User: What are the target and the starting binder?

Expert: The target is a bacterial protein containing a PaaX-like transcriptional repressor central Cas2-like domain: MKYSRLTYEVLKLLIEGTFQFATEIIEAGYLANKSQDFRERYELFKSYNPKTIKHRINEMTKLGLLEQIEDEYLLTKRGKLLYQKMDAFFLDLPKNIPWDGRFDILIFDIPQFRARERDFLRNILKRAGFLAFQKSVYVYPHATESEISKILDLFPDKQLVLLKRVISPQIAKSLIYRFKKNKTIK

The starting binder is a nanobody: QVQLVESGGGLVQAGGSLRLSCTASGRISDIETIAWFRQAPGKERDRVSAINWNLGITWYHDSVKGRFTISRDNAKNTVYLQMNSLKPEDTAVYYCAATDRVGGYRAKLYQYWGQGTQVTVSS

The two are predicted to dock like this:
Amino acid sequence: MKYSRLTYEVLKLLIEGTFQFATEIIEAGYLANKSQDFRERYELFKSYNPKTIKHRINEMTKLGLLEQIEDEYLLTKRGKLLYQKMDAFFLDLPKNIPWDGRFDILIFDIPQFRARERDFLRNILKRAGFLAFQKSVYVYPHATESEISKILDLFPDKQLVLLKRVISPQIAKSLIYRFKKNKTIK
Amino acid sequence: QVQLVESGGGLVQAGGSLRLSCTASGRISDIETIAWFRQAPGKERDRVSAINWNLGITWYHDSVKGRFTISRDNAKNTVYLQMNSLKPEDTAVYYCAATDRVGGYRAKLYQYWGQGTQVTVSS
């Protein structure tokens, strides 16, 4: 399943509450076209023109992700849930790790009748750069500043277990090779 | 009902630092956003900084960015505003405010308010 970066960036901007009105959001996008400093502060305005932003906000409101209270746009409960899923989906994990030999090992047990949730988790892990060790076991080199907790927070029912362990070099040699080749570890 | 109590205001010389605290009590599970507002004499309340309690997203007004830091301690139900490199222009009554909405810029969207704490920055 693909998540729209535009939708994610709109949700982030509105959570901050800097802009209250559709006209102000459009004006901010217009100012971002005239000011590099302003444009660089907000990914939304860096990547998307004001008409595209306005159209997406209107669609998100019709879909019940946003509500308009007077002249401000705010997230609904559905919008908040979507943001949390997208925040995990767009997670960037550390690269070029001065690696200590340990892995973050994520193990999950999600029943087949919840296959949509299981597939979503696999998509998040694959996109974030985890490698499959087994069907329900994914690994990433350990780093102290990793935000893996965003993934754990989506599944609070102990459906996920996170271990931080050395894996036997004989068993892990293919994983180590692949993580060095893709520059996740040094 | 949610109660908010601010502390940490006072008098400080320009270039100095203060840390404001806002402790929440009552039905705090309903709160999504806590913000600091400030009101200088003759002016309206302006949002200075905000933090989404559950999402952890922070915001800063341009006039304080790089000098102020908002943070939370969930165990103590407390939000902090660390104010560094204070300027006379920062002189105001600082208010802690909370809303059950995700986001919200204008003061009218905030249902709960503290009593305010005076911050005075002398030159």

All structures and outcomes here are computed predictions, not assay results. Numbering is sequential along each chain, without an antibody scheme.

User: Where does the nanobody sit?

Expert: Its CDR3 loop covers the target's Gln20–Phe21 loop and an acidic stretch from Glu67 to Glu72, beside hydrophobic Leu74. CDR2 lies against target helices bearing Ile15, Lys80, Tyr83 and Gln84, and Glu32 in CDR1 pairs with that lysine. This design is the current lead, and each step changes only the binder.

User: Would p.Gly103Ile + p.Tyr105Arg compromise the binder's hold?

Expert: Yes, the predicted hold is far weaker. In CDR3, Gly103 grazes target Leu14 and Leu74, while Tyr105 rests on target Gln20 and makes a backbone hydrogen bond to Glu72. The variant has no reliable placement. Branched isoleucine may crowd the loop, but either replacement could be responsible.

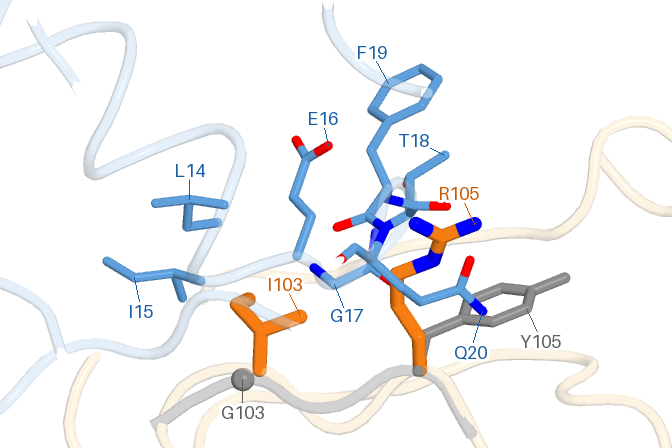
p.Gly103Ile + p.Tyr105Arg laid onto the earlier pose near target Leu14, Ile15 and Gln20, with old side chains gray, new ones orange and target residues blue. The close-ups each come from a single predicted structure, whose polar contacts are dashed; the description keeps to bonds found in a majority of the models.

User: Is p.Thr58Pro + p.Gly104Val beneficial, detrimental or neutral?

Expert: Strongly detrimental, by prediction. Thr58 in CDR2 has no stable contact, and Gly104 in CDR3 only brushes target Glu72 and Leu74. With no dependable model of the variant, contacts explain little. Proline removes a backbone hydrogen-bond donor, and valine may distort the loop.

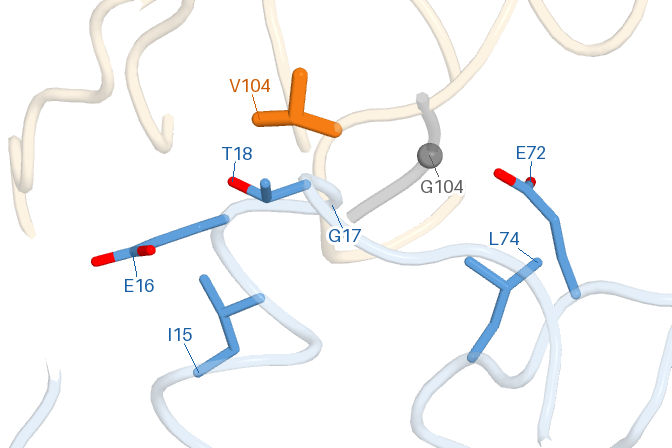
p.Gly104Val laid onto the earlier pose near target Glu72 and Leu74.

User: Does p.Asn52Arg + p.Tyr105Arg enhance binding?

Expert: No, predicted binding drops sharply. Asn52 in CDR2 lightly touches target Ile15, where a long, charged arginine may fit poorly. Tyr105 and its ring against target Gln20 go too, and the complex becomes uncertain.

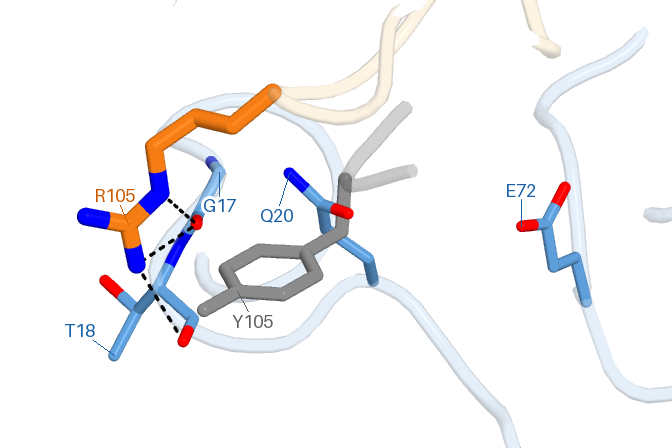
p.Tyr105Arg near target Gly17, Gln20 and Glu72.

User: What would you expect p.Tyr105Leu + p.Arg106Tyr to do to binding strength?

Expert: Probably weaken it greatly. These CDR3 neighbours lie against target Gln20 and Phe21 respectively, and the variant finds no convincing position. Losing a positive charge near the target's glutamates may contribute.

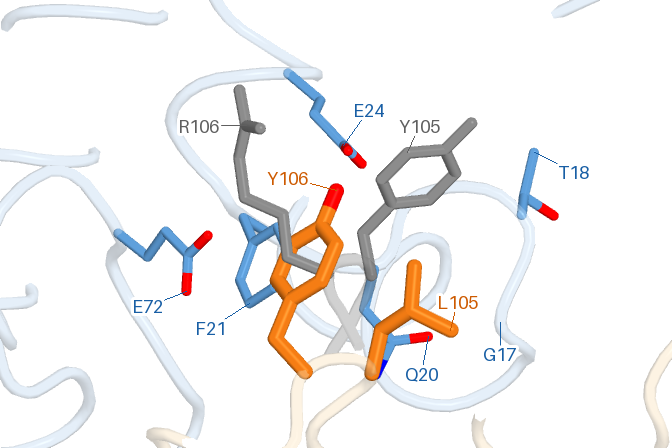
p.Tyr105Leu + p.Arg106Tyr near target Gln20, Phe21, Glu24 and Glu72.

User: Compared with the current lead, does p.Arg101Leu + p.Arg106Phe bind better?

Expert: No, computed binding declines steeply, with no trustworthy pose. Arg101 in CDR3 forms a salt bridge with target Glu67 and lies across Ile69 and Leu74, while Arg106 meets target Phe21. The new side chains could offer hydrophobic contact, but neither supplies the charge this acidic surface seems to favor.

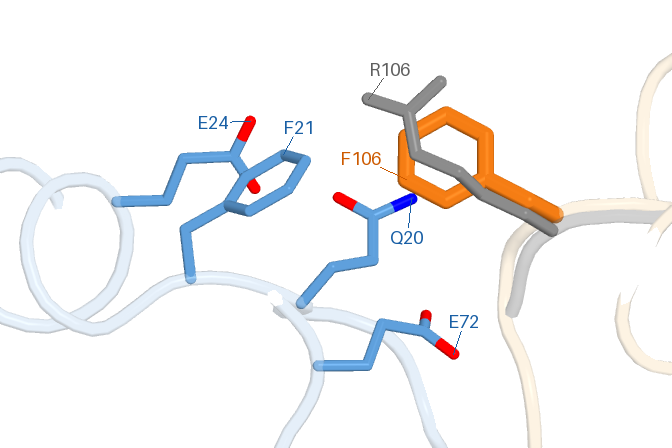
p.Arg106Phe laid onto the earlier pose near target Phe21, Glu24 and Glu72.

User: Would p.Gly104Pro + p.Tyr105Arg compromise the hold?

Expert: Unlikely; the predicted hold tightens, and this becomes the current lead. Pro104 sits against target Leu74, which glycine only grazed. Arg105 gives up tyrosine's contact with target Gln20 but keeps the backbone hydrogen bond to Glu72. It also lies against Phe21, hydrogen-bonds to the Gly17 backbone and forms a salt bridge with Glu24.

Elsewhere, binder Trp59 gains a hydrogen bond to the target's Ile15 backbone, and binder Gly103 a backbone hydrogen bond to target Gln20. Binder Leu55, Ile57 and Val102 lose touch with target Ile15, Tyr83 and Leu75 respectively. Arg105 fared badly with other partners, so proline may shape the loop to present it, though neither replacement is tested alone.

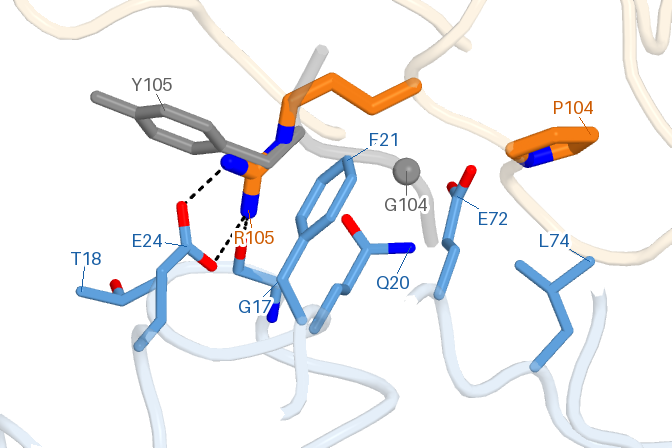
p.Gly104Pro + p.Tyr105Arg near target Gly17, Phe21, Glu24, Glu72 and Leu74.

User: Which label fits p.Glu32Trp + p.Arg105Ser: beneficial, detrimental or neutral?

Expert: Detrimental, with a large predicted loss and no clear binding position. Tryptophan cannot reproduce Glu32's salt bridge with target Lys80, and serine lacks Arg105's reach and charge for target Glu24. Either loss could matter.

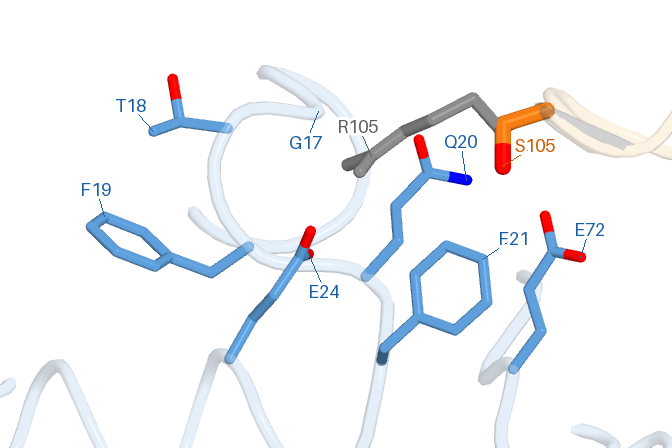
p.Arg105Ser laid onto the earlier pose near target Gly17, Phe21 and Glu24.

User: Does p.Arg105His + p.Leu109Ile enhance binding?

Expert: No, modelled binding is much reduced, and the placement is unreliable. Histidine is shorter than arginine and mostly neutral, so probably pairs poorly with target Glu24. Leu109 in CDR3 rests on target Ile69, and isoleucine's earlier branch may alter that fit.

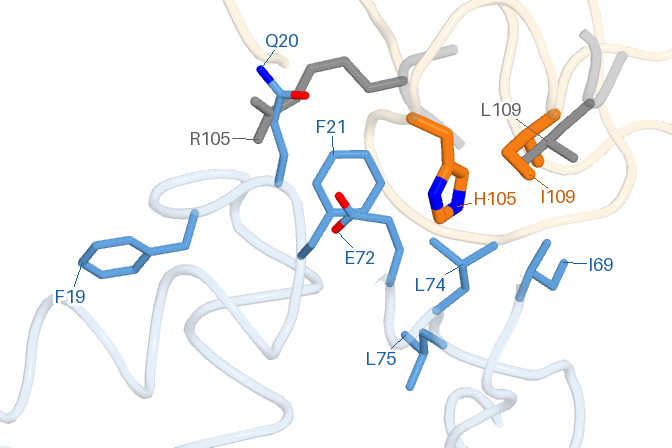
p.Arg105His + p.Leu109Ile near target Phe21, Ile69 and Glu72.

User: What should p.Gly103Asp + p.Pro104Asp do to binding strength?

Expert: Probably weaken it severely. Gly103 makes a backbone hydrogen bond to target Gln20, and Pro104 covers target Leu74. No credible complex emerges for the variant. Its acids would face a hydrophobic patch with target Glu72 close by, plausibly a poor match on both counts.

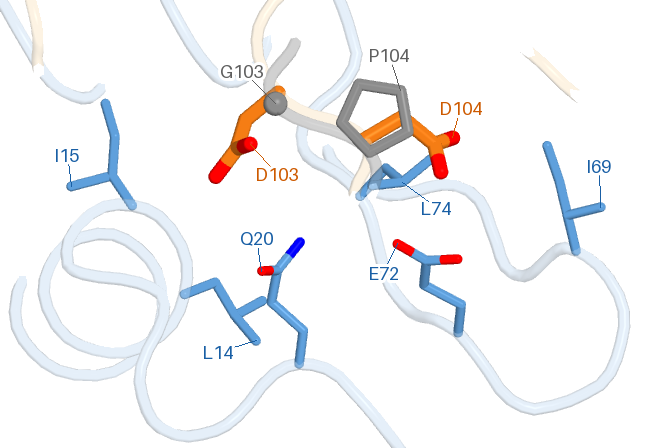
p.Gly103Asp + p.Pro104Asp laid onto the earlier pose near target Gln20, Glu72 and Leu74.

User: Does p.Leu55Phe + p.Leu109Gly improve on the current lead?

Expert: No, predicted binding is far worse, and the nanobody adopts a different pose. Leu55 in CDR2 lies against target Lys80 and Gln84, whereas Phe55 meets target Asp37, Phe38 and Arg41. Gly109 has no side chain for target Ile69 and merely skims Gln20. The new contacts apparently do not compensate for leaving the original arrangement.

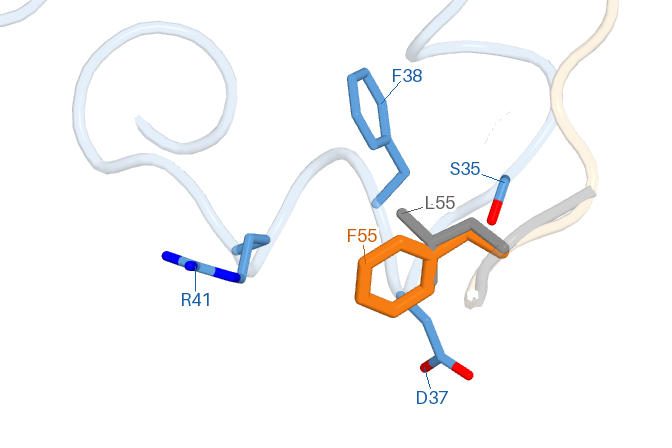
p.Leu55Phe near target Asp37, Phe38 and Arg41, with the old binder laid onto the new pose.

User: Would p.Glu32Trp + p.Leu109Asn compromise the hold?

Expert: Yes, probably by a wide margin, and no pose is well supported. Arg105 remains this time, but the acid facing target Lys80 is gone, and polar asparagine is likely a poorer partner than leucine for target Ile69.

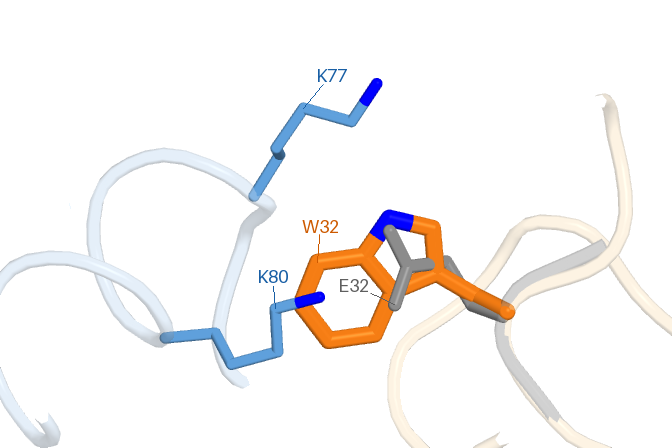
p.Glu32Trp laid onto the earlier pose near target Lys77 and Lys80.

User: Would you call p.Leu55Gly + p.Pro104Leu beneficial, detrimental or neutral?

Expert: Highly detrimental in the prediction, which cannot settle on a placement. Glycine removes the side chain lying against target Lys80 and Gln84. Leucine could still meet target Leu74, but lacks the ring with which proline may hold CDR3 in shape.

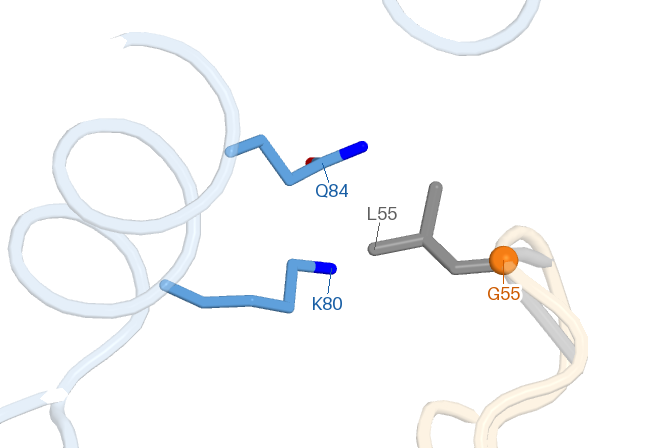
p.Leu55Gly laid onto the earlier pose near target Lys80 and Gln84.

User: Does p.Leu55Ile + p.Lys108Glu enhance binding?

Expert: No, expected binding falls a long way, leaving the pose in doubt. Lys108 in CDR3 forms a salt bridge with target Glu70, so glutamate would turn attraction into repulsion. That is a plausible cause, although the changed branching beside target Lys80 and Gln84 may also count.

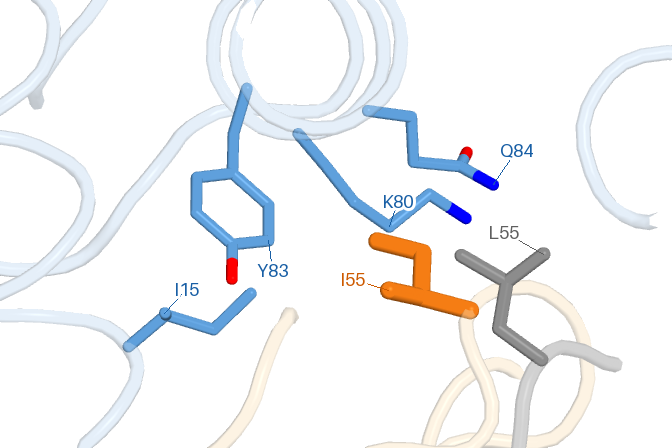
p.Leu55Ile laid onto the earlier pose near target Ile15, Lys80, Tyr83 and Gln84.

User: What do you expect from p.Val102Tyr + p.Arg105Ser?

Expert: Probably much weaker binding, with no dependable docking position. Val102 in CDR3 fits against target Lys80, where tyrosine may be too bulky. Serine again cannot span target Gly17, Phe21 and Glu24 as arginine does.

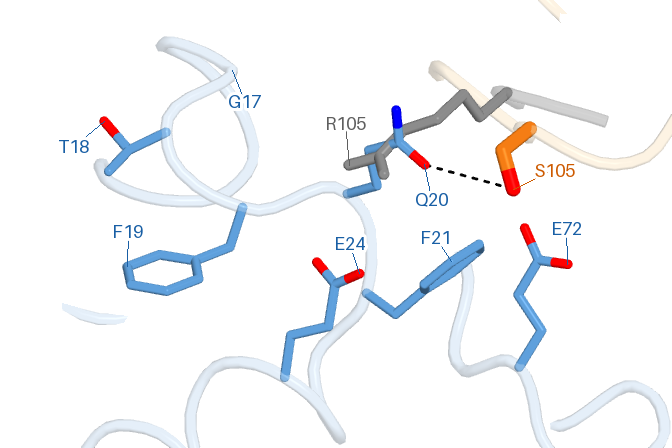
p.Arg105Ser near target Gly17, Phe21 and Glu24.

User: Against the current lead, does p.Ile57Leu + p.Leu109Lys bind better?

Expert: No, predicted binding declines greatly. Leu57 in CDR2 keeps the contact with target Ile15 and adds Tyr83, while Lys109 trades target Ile69 for a salt bridge with Glu72. Binder Asn52 takes over from Trp59 in hydrogen-bonding to the target's Ile15 backbone, and binder Leu55 regains target Ile15 and Tyr83.

These gains leave the size of the decline hard to explain. Binder Arg101 also loses target Ile69, so uncovering that hydrophobic residue may be costly.

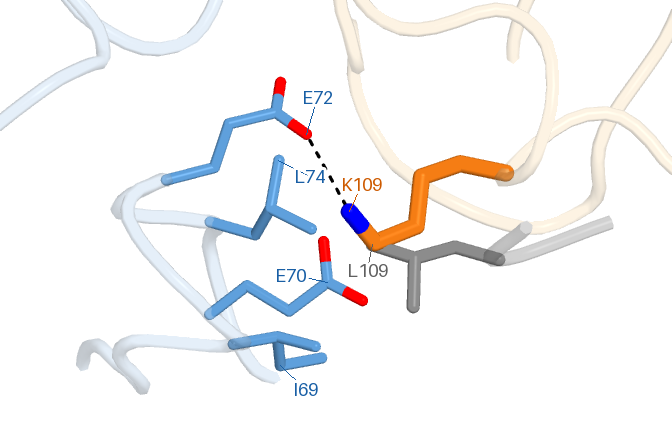
p.Leu109Lys near target Ile69, Glu70, Glu72 and Leu74.

User: Would p.Pro104Trp + p.Arg105Tyr compromise the hold?

Expert: Yes, the computed hold is far poorer, and the binder's position is unresolved. Tryptophan may overfill proline's space beside target Leu74. Restoring the original tyrosine also removes the charge that pairs with target Glu24.

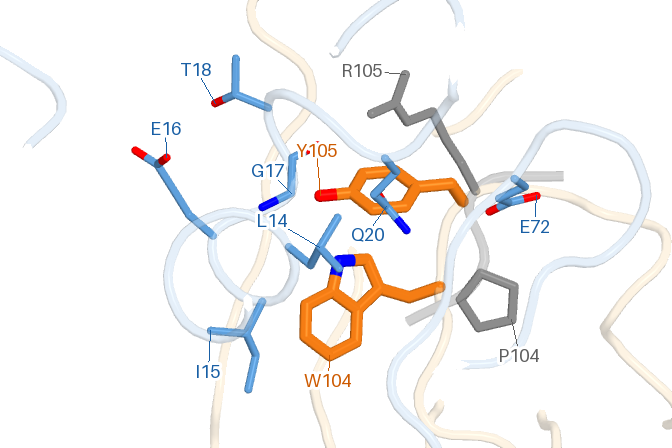
p.Pro104Trp + p.Arg105Tyr laid onto the earlier pose near target Leu14, Gln20 and Glu72.

User: Is p.Arg105Met + p.Leu109Val beneficial, detrimental or neutral?

Expert: Very detrimental, as modelled, with no firm placement. Methionine resembles arginine's long stem and might lie against target Phe21, but lacks the charged tip for Glu24 and the Gly17 backbone. Valine, shorter than leucine, may fall short of target Ile69.

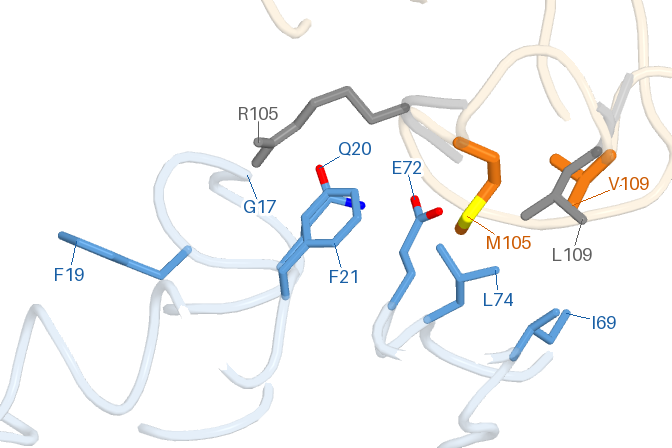
p.Arg105Met + p.Leu109Val laid onto the earlier pose near target Gly17, Phe21 and Ile69.

User: Does p.Asn54Asp + p.Gln111Asp enhance binding?

Expert: Yes, predicted binding improves, and this becomes the current lead. Asn54 in CDR2 has no lasting contact, whereas similarly sized Asp54 forms a salt bridge with target Lys80, joining binder Glu32. Position 111 in CDR3 makes no consistent contact before or after. The salt bridge is the visible explanation, but the replacements are not tested separately.

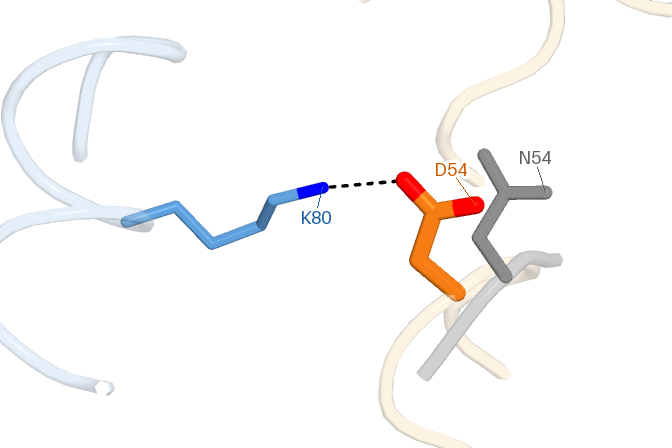
p.Asn54Asp beside target Lys80.

User: Which design is best overall?

Expert: The one carrying p.Asn54Asp + p.Gly104Pro + p.Tyr105Arg + p.Gln111Asp. It is predicted to bind far better than the start, with moderate confidence in its interface.

Its sequence is: QVQLVESGGGLVQAGGSLRLSCTASGRISDIETIAWFRQAPGKERDRVSAINWDLGITWYHDSVKGRFTISRDNAKNTVYLQMNSLKPEDTAVYYCAATDRVGPRRAKLYDYWGQGTQVTVSS

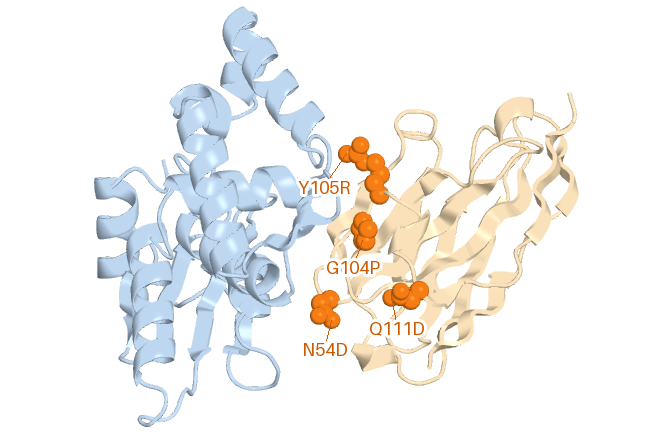
The whole final complex, with the target pale blue, the binder pale orange and side chains that differ from the start as orange spheres.

User: What does this target want from a binder?

Expert: The predictions favor positive charge along CDR3. Binder Arg101 pairs with target Glu67, Arg105 with Glu24, Arg106 with Glu70 and Glu72, and Lys108 with Glu70. The long arginine stems also cover target Ile69, Leu74 and Phe21. Target Lys80 calls for the opposite charge, supplied by binder Glu32 and Asp54.

Between the charges, they favor modest, well-fitting side chains: binder Pro104 on target Leu74, Leu109 on Ile69, Leu55 on Lys80 and Gln84, Val102 on Ile15 and Lys80, and Ile57 on Ile15. Binder Gly103 and Trp59 add hydrogen bonds to target Gln20 and the Ile15 backbone. Arg105 is favored only in the company of Pro104.

They disfavor removing or reversing the paired charges, putting bulk or acids at binder positions 102 to 104, and replacing Leu55 or Leu109. Because every replacement comes with a partner, these are patterns across pairs, and no single position's contribution is established.